A leucine at the very end of the target's chain lies within the binding site, among tyrosines and a spread of acidic side chains. The target is a DUF7668 domain-containing protein from Gammaproteobacteria, and the binder is an 82-residue minibinder. All structures and binding effects here are computed, and none has been measured.

Target sequence: MDDKIKGLLESLVMLLVNSKFSEIVARNENGRLSQSEIEAALSDYPGVISLPPESTYSSAYIYDIYDDVTEARRIEFDLWYDGEVSDLTLSAEIKKNSSGKLVITIDDIHIL

Starting binder: DILIRLLKLADGSQIVVFMRKSKSGESALILLFRPDGSKVDYDMLPKPPKYRGLSFDEFRERVRNMSDEELVELAREVAASR

The predicted pose of the binder on its target:
Amino acid sequence: MDDKIKGLLESLVMLLVNSKFSEIVARNENGRLSQSEIEAALSDYPGVISLPPESTYSSAYIYDIYDDVTEARRIEFDLWYDGEVSDLTLSAEIKKNSSGKLVITIDDIHIL
Amino acid sequence: DILIRLLKLADGSQIVVFMRKSKSGESALILLFRPDGSKVDYDMLPKPPKYRGLSFDEFRERVRNMSDEELVELAREVAASR
Repeated sequence: MDDKIKGLLESLVMLLVNSKFSEIVARNENGRLSQSEIEAALSDYPGVISLPPESTYSSAYIYDIYDDVTEARRIEFDLWYDGEVSDLTLSAEIKKNSSGKLVITIDDIHIL
Repeated sequence: DILIRLLKLADGSQIVVFMRKSKSGESALILLFRPDGSKVDYDMLPKPPKYRGLSFDEFRERVRNMSDEELVELAREVAASR
């Protein structure tokens, strides 16, 4: 996994775990979900969201999408609840913005 | 224990199949990405009629071994049933 991509994923997951939902929106990282949809997705899942072990980020599923040579990627990362891996999955997209900077956005938070 | 299949089509669209078993049950999803960047999600469960007699594990193994043409046909069949 690219270190920049890992950093983006880790930062987003930290915001989710720490309930910093307004910051996710302020960073334009919420994607197609509203703040309330993100909050609901996390609260509707049984248990208490918890910080994943650092080693789990290298186990995220990453794949390329889009056929126009922009290097867009998708990530599927299982969130953790009560200190254990869950099947509530963060589906996220990584692509370059208009300035050429890599940006992560949420596509969905769902049982996958 | 997880299957991810990716297939890029001649028209620039892309099919992604995601299949796994988890504590909540069995997940089987088709993502269709269009060249304009839009996406449609299709649930593959319940299985299409021609695969109804297979267990989830057998169906996943069949999908793992499908040709590109077979995978396109699966996606079309699932999309049509929705």

Each candidate makes substitutions in the template, the best binder so far. Target residues are marked as such; all others belong to the binder.

## Candidate 1

Problem: Is there any binding benefit from K8→R?

Solution: Yes, a predicted benefit. On strand 1, lysine only grazes target Y66 and D67, whereas arginine rests against the tyrosine and forms a salt bridge with the aspartate. Its flat, charged tip probably suits this aromatic and acidic pair. Q14 loses a hydrogen bond to the target backbone, but K8→R enters the template.

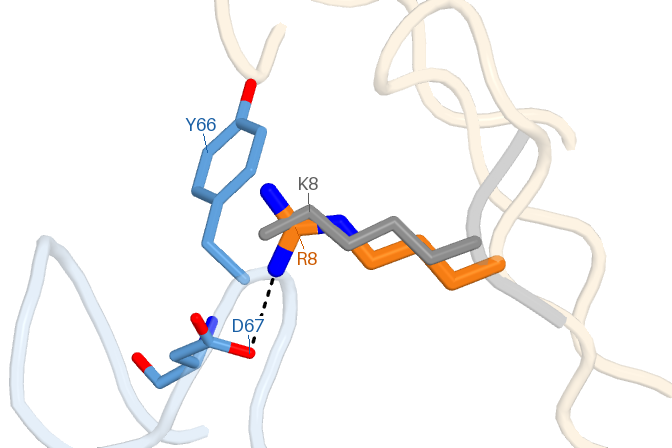
K8→R beside target Y66 and D67, with the old side chain gray, the new one orange and target residues blue. Only one of the repeated predictions is pictured each time, with dashes for its possible hydrogen bonds; a bond that most other predictions lack is treated as absent in the text.

## Candidate 2

Problem: True or false: the variant with S22→N and K39→V binds less tightly than the template.

Solution: True, far less tightly by prediction. In the template, loop residue S22 hydrogen-bonds to target D87, and K39 on strand 4 pairs with target D107. Valine cannot make that salt bridge, but the variant has no reliable placement, so the cause stays open.

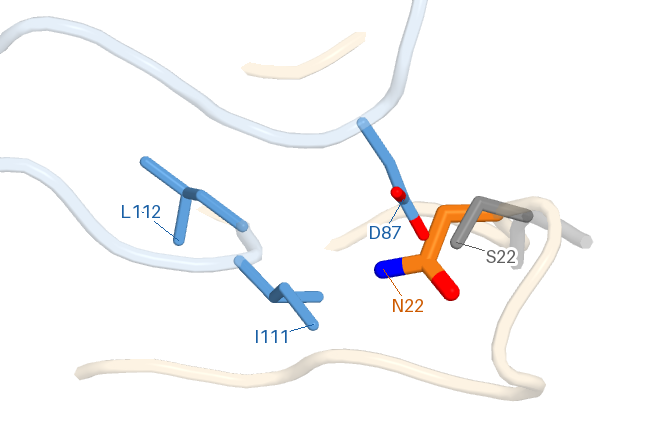
S22→N with target D87, I111 and L112.

## Candidate 3

Problem: Say whether the variant with R8→K and F33→Y gains or loses affinity.

Solution: It loses predicted affinity. Restoring lysine gives up the packing on target Y66 and the salt bridge to target D67. On strand 3, position 33 trades packing against target R74 for a hydrogen bond. Undoing the earlier gain plausibly contributes, though the tyrosine may too.

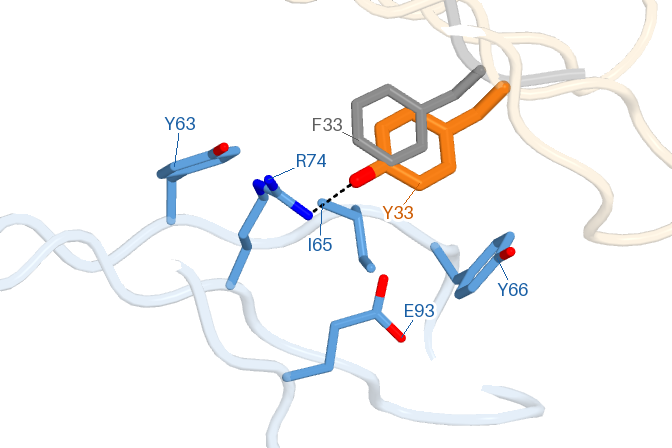
F33→Y with target Y63, I65 and R74.

## Candidate 4

Problem: Does the variant with L6→Y and L29→A hold the target more tightly?

Solution: Seemingly not; its modelled grip loosens. Y6 on strand 1 stays against target Y63 and adds a hydrogen bond to the backbone of target D64. On strand 3, however, A29 scarcely reaches target L112, and S27 stops packing there too. Uncovering that leucine may outweigh the new bond.

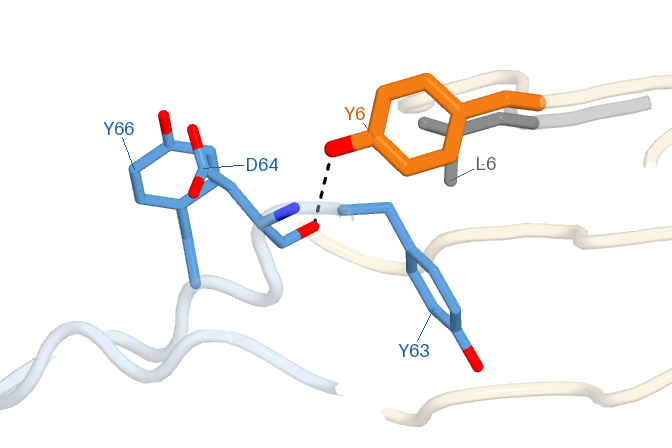
L6→Y with target Y63, D64 and Y66.

## Candidate 5

Problem: Do S24→T and K39→Q bring any binding benefit?

Solution: None; they are a large predicted liability. Loop position 24 keeps its side-chain hydrogen bond to target D87, but loses its backbone bond there and its contact with target I111. Q39 hydrogen-bonds to target R74 and D107, giving up the salt bridge. A crowded loop or the missing charge could be responsible.

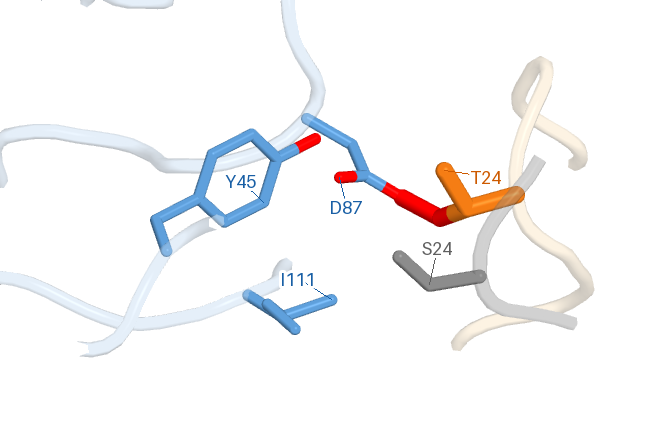
S24→T with target Y45, D87 and I111.

## Candidate 6

Problem: True or false: L29→K with K39→A weakens binding relative to the template.

Solution: True, computed binding is weaker. K29 still lies against target L112 and adds a hydrogen bond to the backbone of target I111. A39 makes no lasting contact, so the salt bridge to target D107 and the packing on target R74 vanish. That loss is a plausible cause, though it is not tested alone.

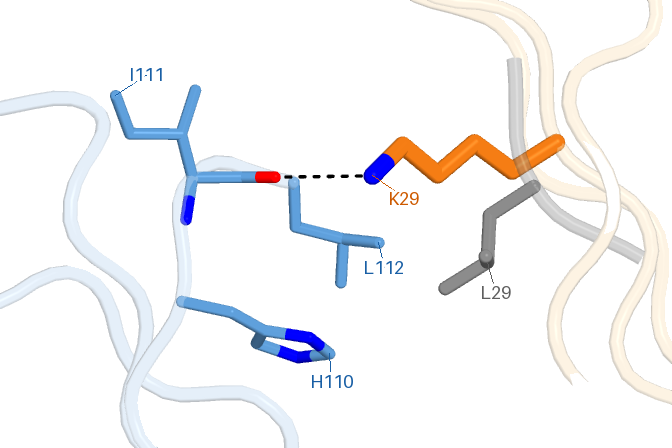
L29→K with target H110, I111 and L112.

## Candidate 7

Problem: Decide whether F33→W with D36→W raises or lowers affinity.

Solution: Expected affinity falls steeply. In the template, F33 nestles against target I65 and R74, while loop residue D36 just brushes target Y66. Tryptophan may be too bulky at either place, but the complex is too uncertain to show this.

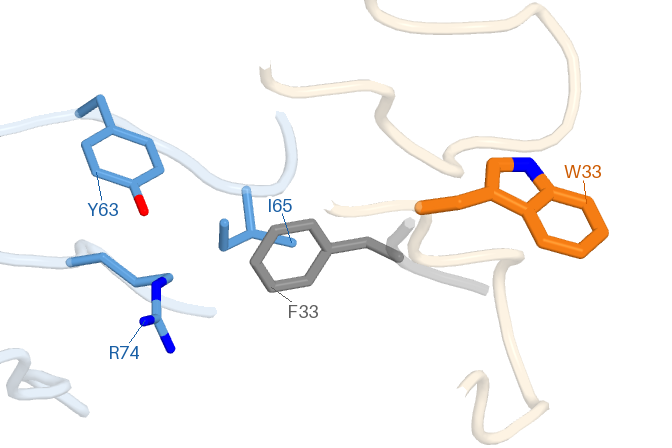
F33→W, laid onto the template's pose, with target Y63, I65 and R74.

## Candidate 8

Problem: Do D1→W and S24→M tighten the binder's hold?

Solution: Apparently not; the predicted hold is far looser. D1 hardly meets target Y61 in the template, whereas S24 hydrogen-bonds to target D87. Methionine lacks serine's hydroxyl, which could matter, but no dependable pose emerges to explain the result.

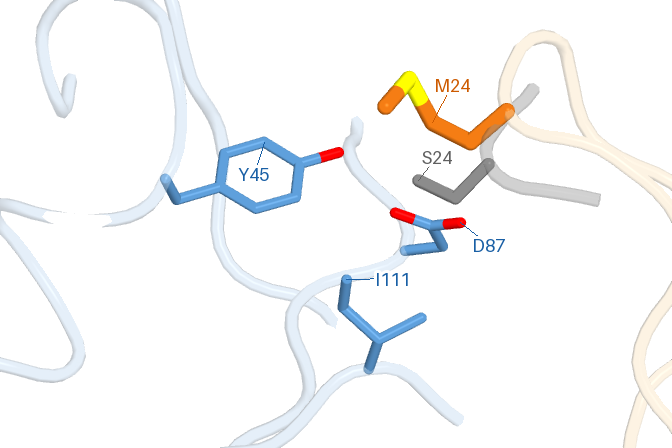
S24→M with target Y45, D87 and I111.

## Candidate 9

Problem: Any binding benefit from L31→R?

Solution: Yes, a computed benefit. Leucine on strand 3 only skims target Y63 and R74. Arginine reaches farther, hydrogen-bonding to target Y63 and forming a salt bridge with target E76, which apparently outweighs the like charge of nearby target R74. F33 also gains contact with target Y63, and Q14 regains its bond to the backbone of target D64. L31→R joins the template.

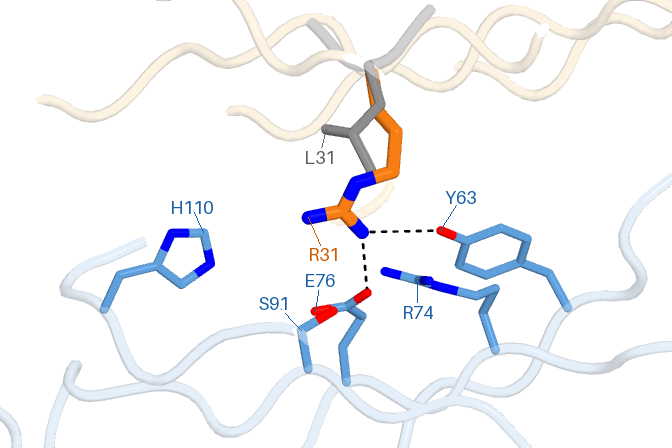
L31→R with target Y63, R74 and E76.

## Candidate 10

Problem: True or false: the F33→Y variant binds less tightly than the template.

Solution: True, it is predicted to bind less tightly. The ring still lies against target Y63, I65 and R74, and its hydroxyl adds hydrogen bonds to target Y63 and R74. These contacts do not explain the decline; perhaps stripping water from the hydroxyl costs more than the bonds repay.

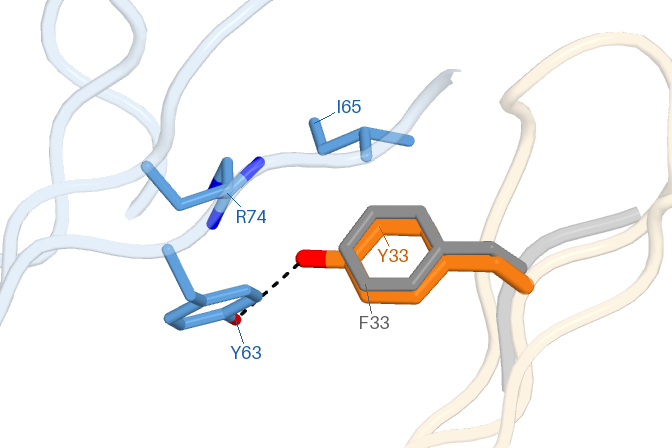
F33→Y with target Y63, I65 and R74.

## Candidate 11

Problem: Say whether the Q14→Y variant gains or loses affinity.

Solution: Neither; modelled affinity is about the same. Glutamine on strand 2 hydrogen-bonds to the backbone of target D64, while tyrosine bonds to that of target Y66 and leans on target I65. R8 meanwhile stops packing against target Y66. The exchanges seem to cancel, and the template keeps Q14.

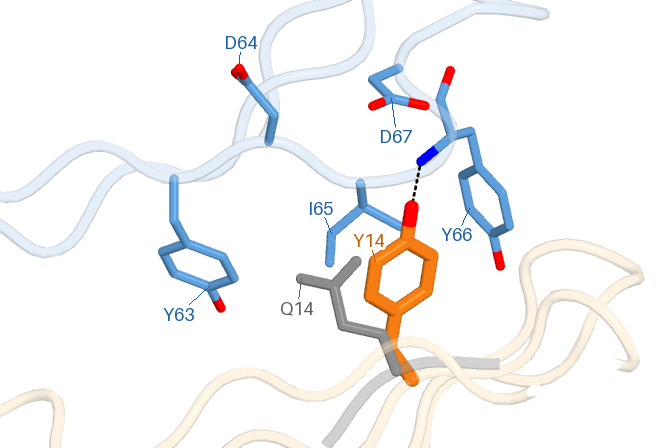
Q14→Y with target D64, I65 and Y66.

## Candidate 12

Problem: Does the D1→E variant hold on more tightly?

Solution: Seemingly not; its computed grip loosens greatly. Neither acid engages the target appreciably. Neighbouring I2 loses its backbone hydrogen bond to target Y61 and its packing on target L112, while I4 settles against target Y61. The chain's tip seems to shift, but the contacts hardly explain so large an effect.

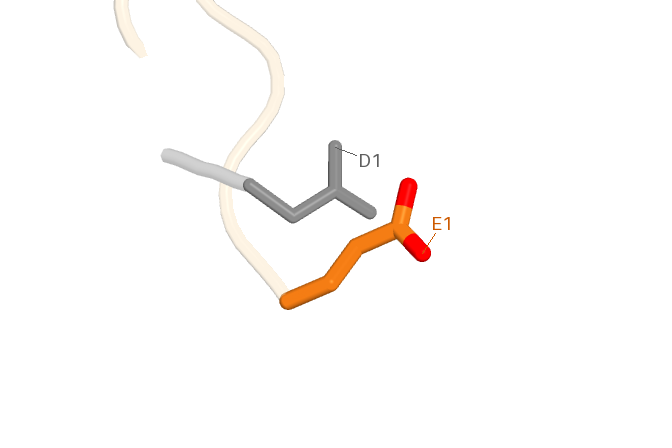
D1→E, with the old binder laid onto the new pose and no target residue near enough to draw.

## Candidate 13

Problem: Is there any binding benefit from F18→Y with F33→Y?

Solution: None; the pair is a major predicted liability. On strand 2, position 18 swaps packing against target Y63 for a hydrogen bond. Y33 bonds to target R74 but now packs only against target I65. The area around target Y63 may prefer nonpolar rings, although F18→Y is not tested alone.

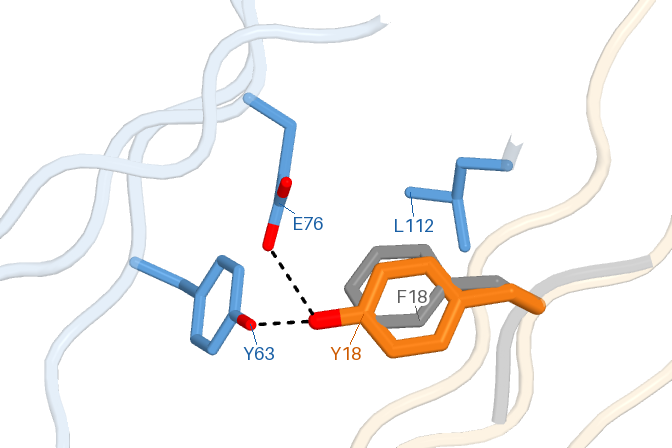
F18→Y with target Y63, E76 and L112.

## Candidate 14

Problem: True or false: the variant with I2→S and S24→T binds less tightly than the template.

Solution: True, and the predicted drop is large. S2 keeps the backbone hydrogen bond to target Y61 but lacks isoleucine's packing against target Y61 and L112. T24 retains its bonds to target D87 yet loses contact with target I111. Lost packing at either position may be the cause.

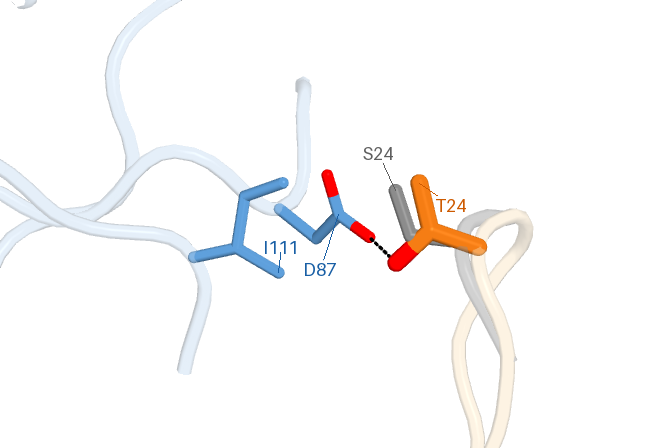
S24→T with target D87 and I111.

## Candidate 15

Problem: Decide whether the variant with D1→I and R8→M gains or loses affinity.

Solution: It loses a great deal of computed affinity. Unlike the aspartate, I1 lies against target Y61, E76, D78 and L112, but I2 lets go of target Y61. M8 still touches target Y66, without arginine's charge. A rearranged tip, or a neutral residue beside the acidic target loop, might outweigh the added packing.

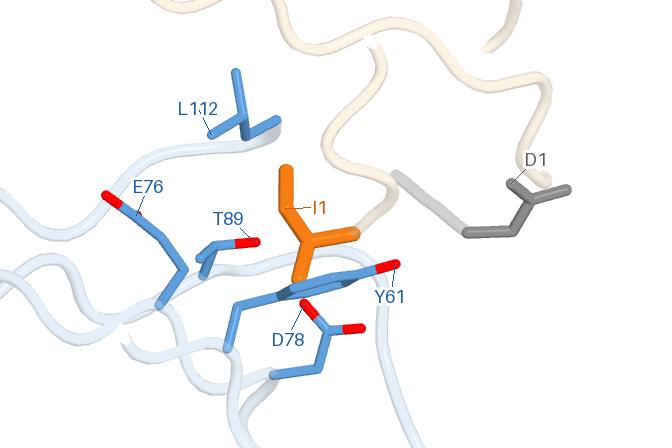
D1→I, with the old binder laid onto the new pose, beside target Y61, E76, D78 and L112.

## Candidate 16

Problem: Do R20→A and F33→Y give a tighter hold?

Solution: Apparently not; the modelled hold is much weaker, and the binder cannot be placed with confidence. In the template, R20 on strand 2 forms a salt bridge with target D78 and hydrogen-bonds to target T89 and the backbone of target L112. Alanine's side chain can do none of this, though F33→Y is also unfavourable by itself.

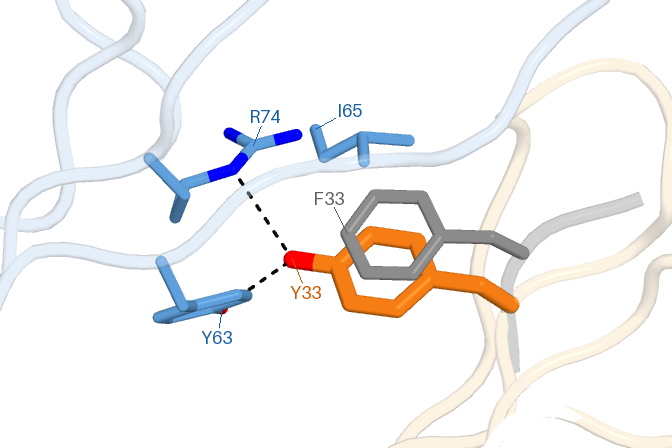
F33→Y with target Y63, I65 and R74.

## Candidate 17

Problem: Any binding benefit from R20→H?

Solution: None; it is a severe predicted liability. Histidine keeps the contacts with target L112 but loses those with target D78, D87 and T89. Shorter and mostly neutral, it probably cannot span this acidic patch as arginine does.

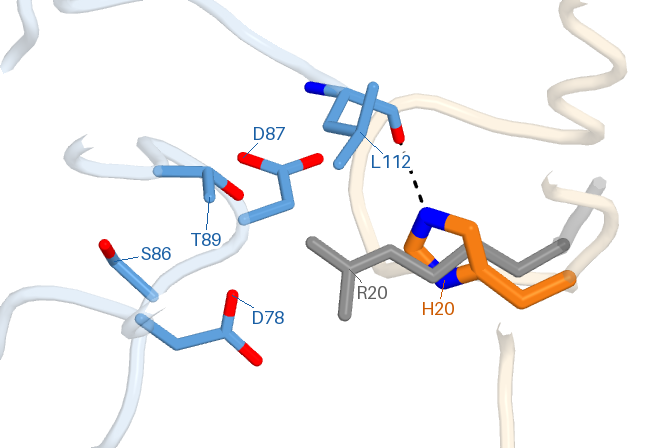
R20→H with target D78, D87, T89 and L112.

## Candidate 18

Problem: True or false: the L6→E variant binds less tightly than the template.

Solution: True, expected binding is weaker. Glutamate stays against target Y63 and adds a hydrogen bond to target Y61, but I2 loses its contacts with target Y61 and L112. An acid may suit this aromatic patch on an acidic target less well than leucine does.

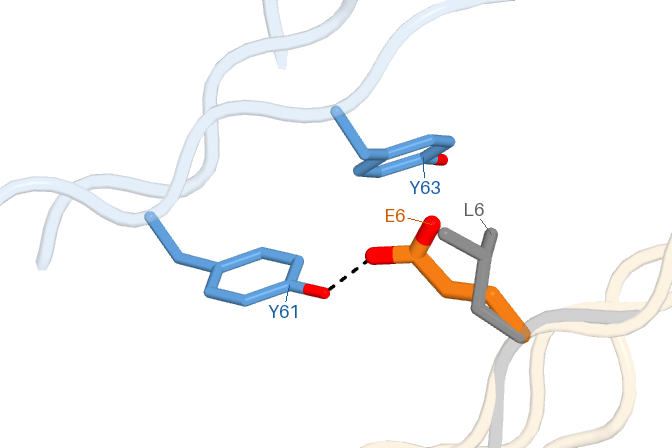
L6→E with target Y61 and Y63.

## Candidate 19

Problem: Say whether the variant with I4→R and S22→G gains or loses affinity.

Solution: It gains predicted affinity. On strand 1, R4 lies against target Y61, where I4 has no stable contact, while I2 releases target Y61 and L112. G22 gives up serine's hydrogen bond to target D87, but neighbouring K23 now bonds to that aspartate through its own backbone, and also to the backbone of target V85. Glycine may let the loop settle differently. Neither substitution can be credited alone, and both are kept.

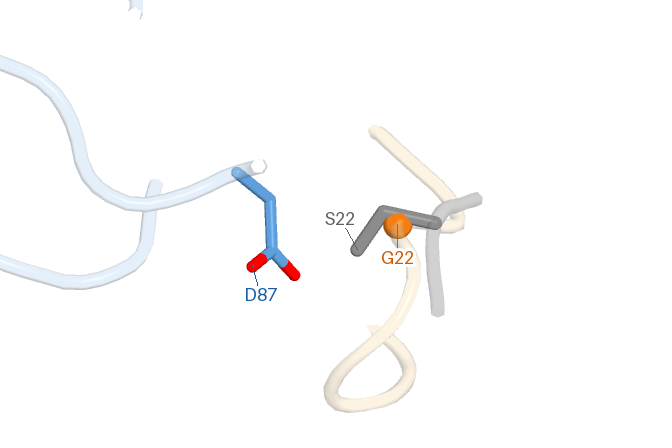
S22→G with target D87.

## What the target wants

Candidate 19 is the best design overall. It carries I4→R, K8→R, S22→G and L31→R, has a confidently modelled interface, and is predicted to bind far better than the starting binder.

Final binder: DILRRLLRLADGSQIVVFMRKGKSGESALIRLFRPDGSKVDYDMLPKPPKYRGLSFDEFRERVRNMSDEELVELAREVAASR

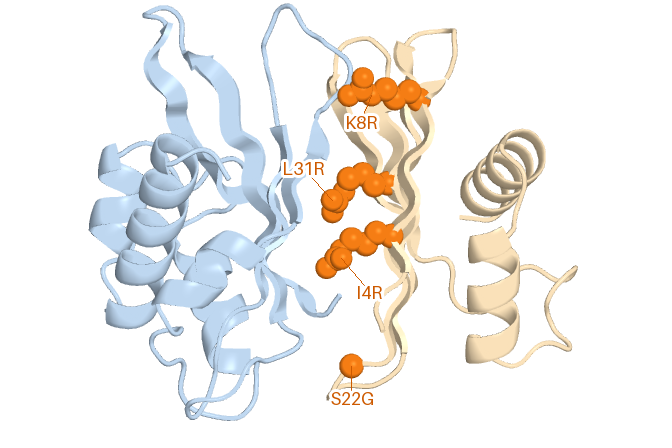
The final complex, with the target pale blue, the binder pale orange and side chains that differ from the start as orange spheres.

The predictions favour long, positive side chains facing the target's acids. R20 pairs with target D78, R31 with target E76, and R8 with target D64 in the final model, while also resting on target Y66. Single substitutions support arginine at each of these positions. K39 pairs with target D107, and every candidate replacing it fares worse, though always with a second change. K23 adds a salt bridge to target E84.

Between these charges, the predictions favour nonpolar packing: L6, V16 and F33 around target Y63, and F18 and L29 against target L112. The loop by target D87 appears to do best with small residues, namely S24 and, when accompanied by R4 against target Y61, G22.

The predictions argue against histidine at position 20, tyrosine at 33 and glutamate at 1 or 6, and less directly against anything larger than serine at 24. An extra hydrogen bond alone is no sign of tighter predicted binding, particularly when existing packing or a salt bridge is lost alongside it.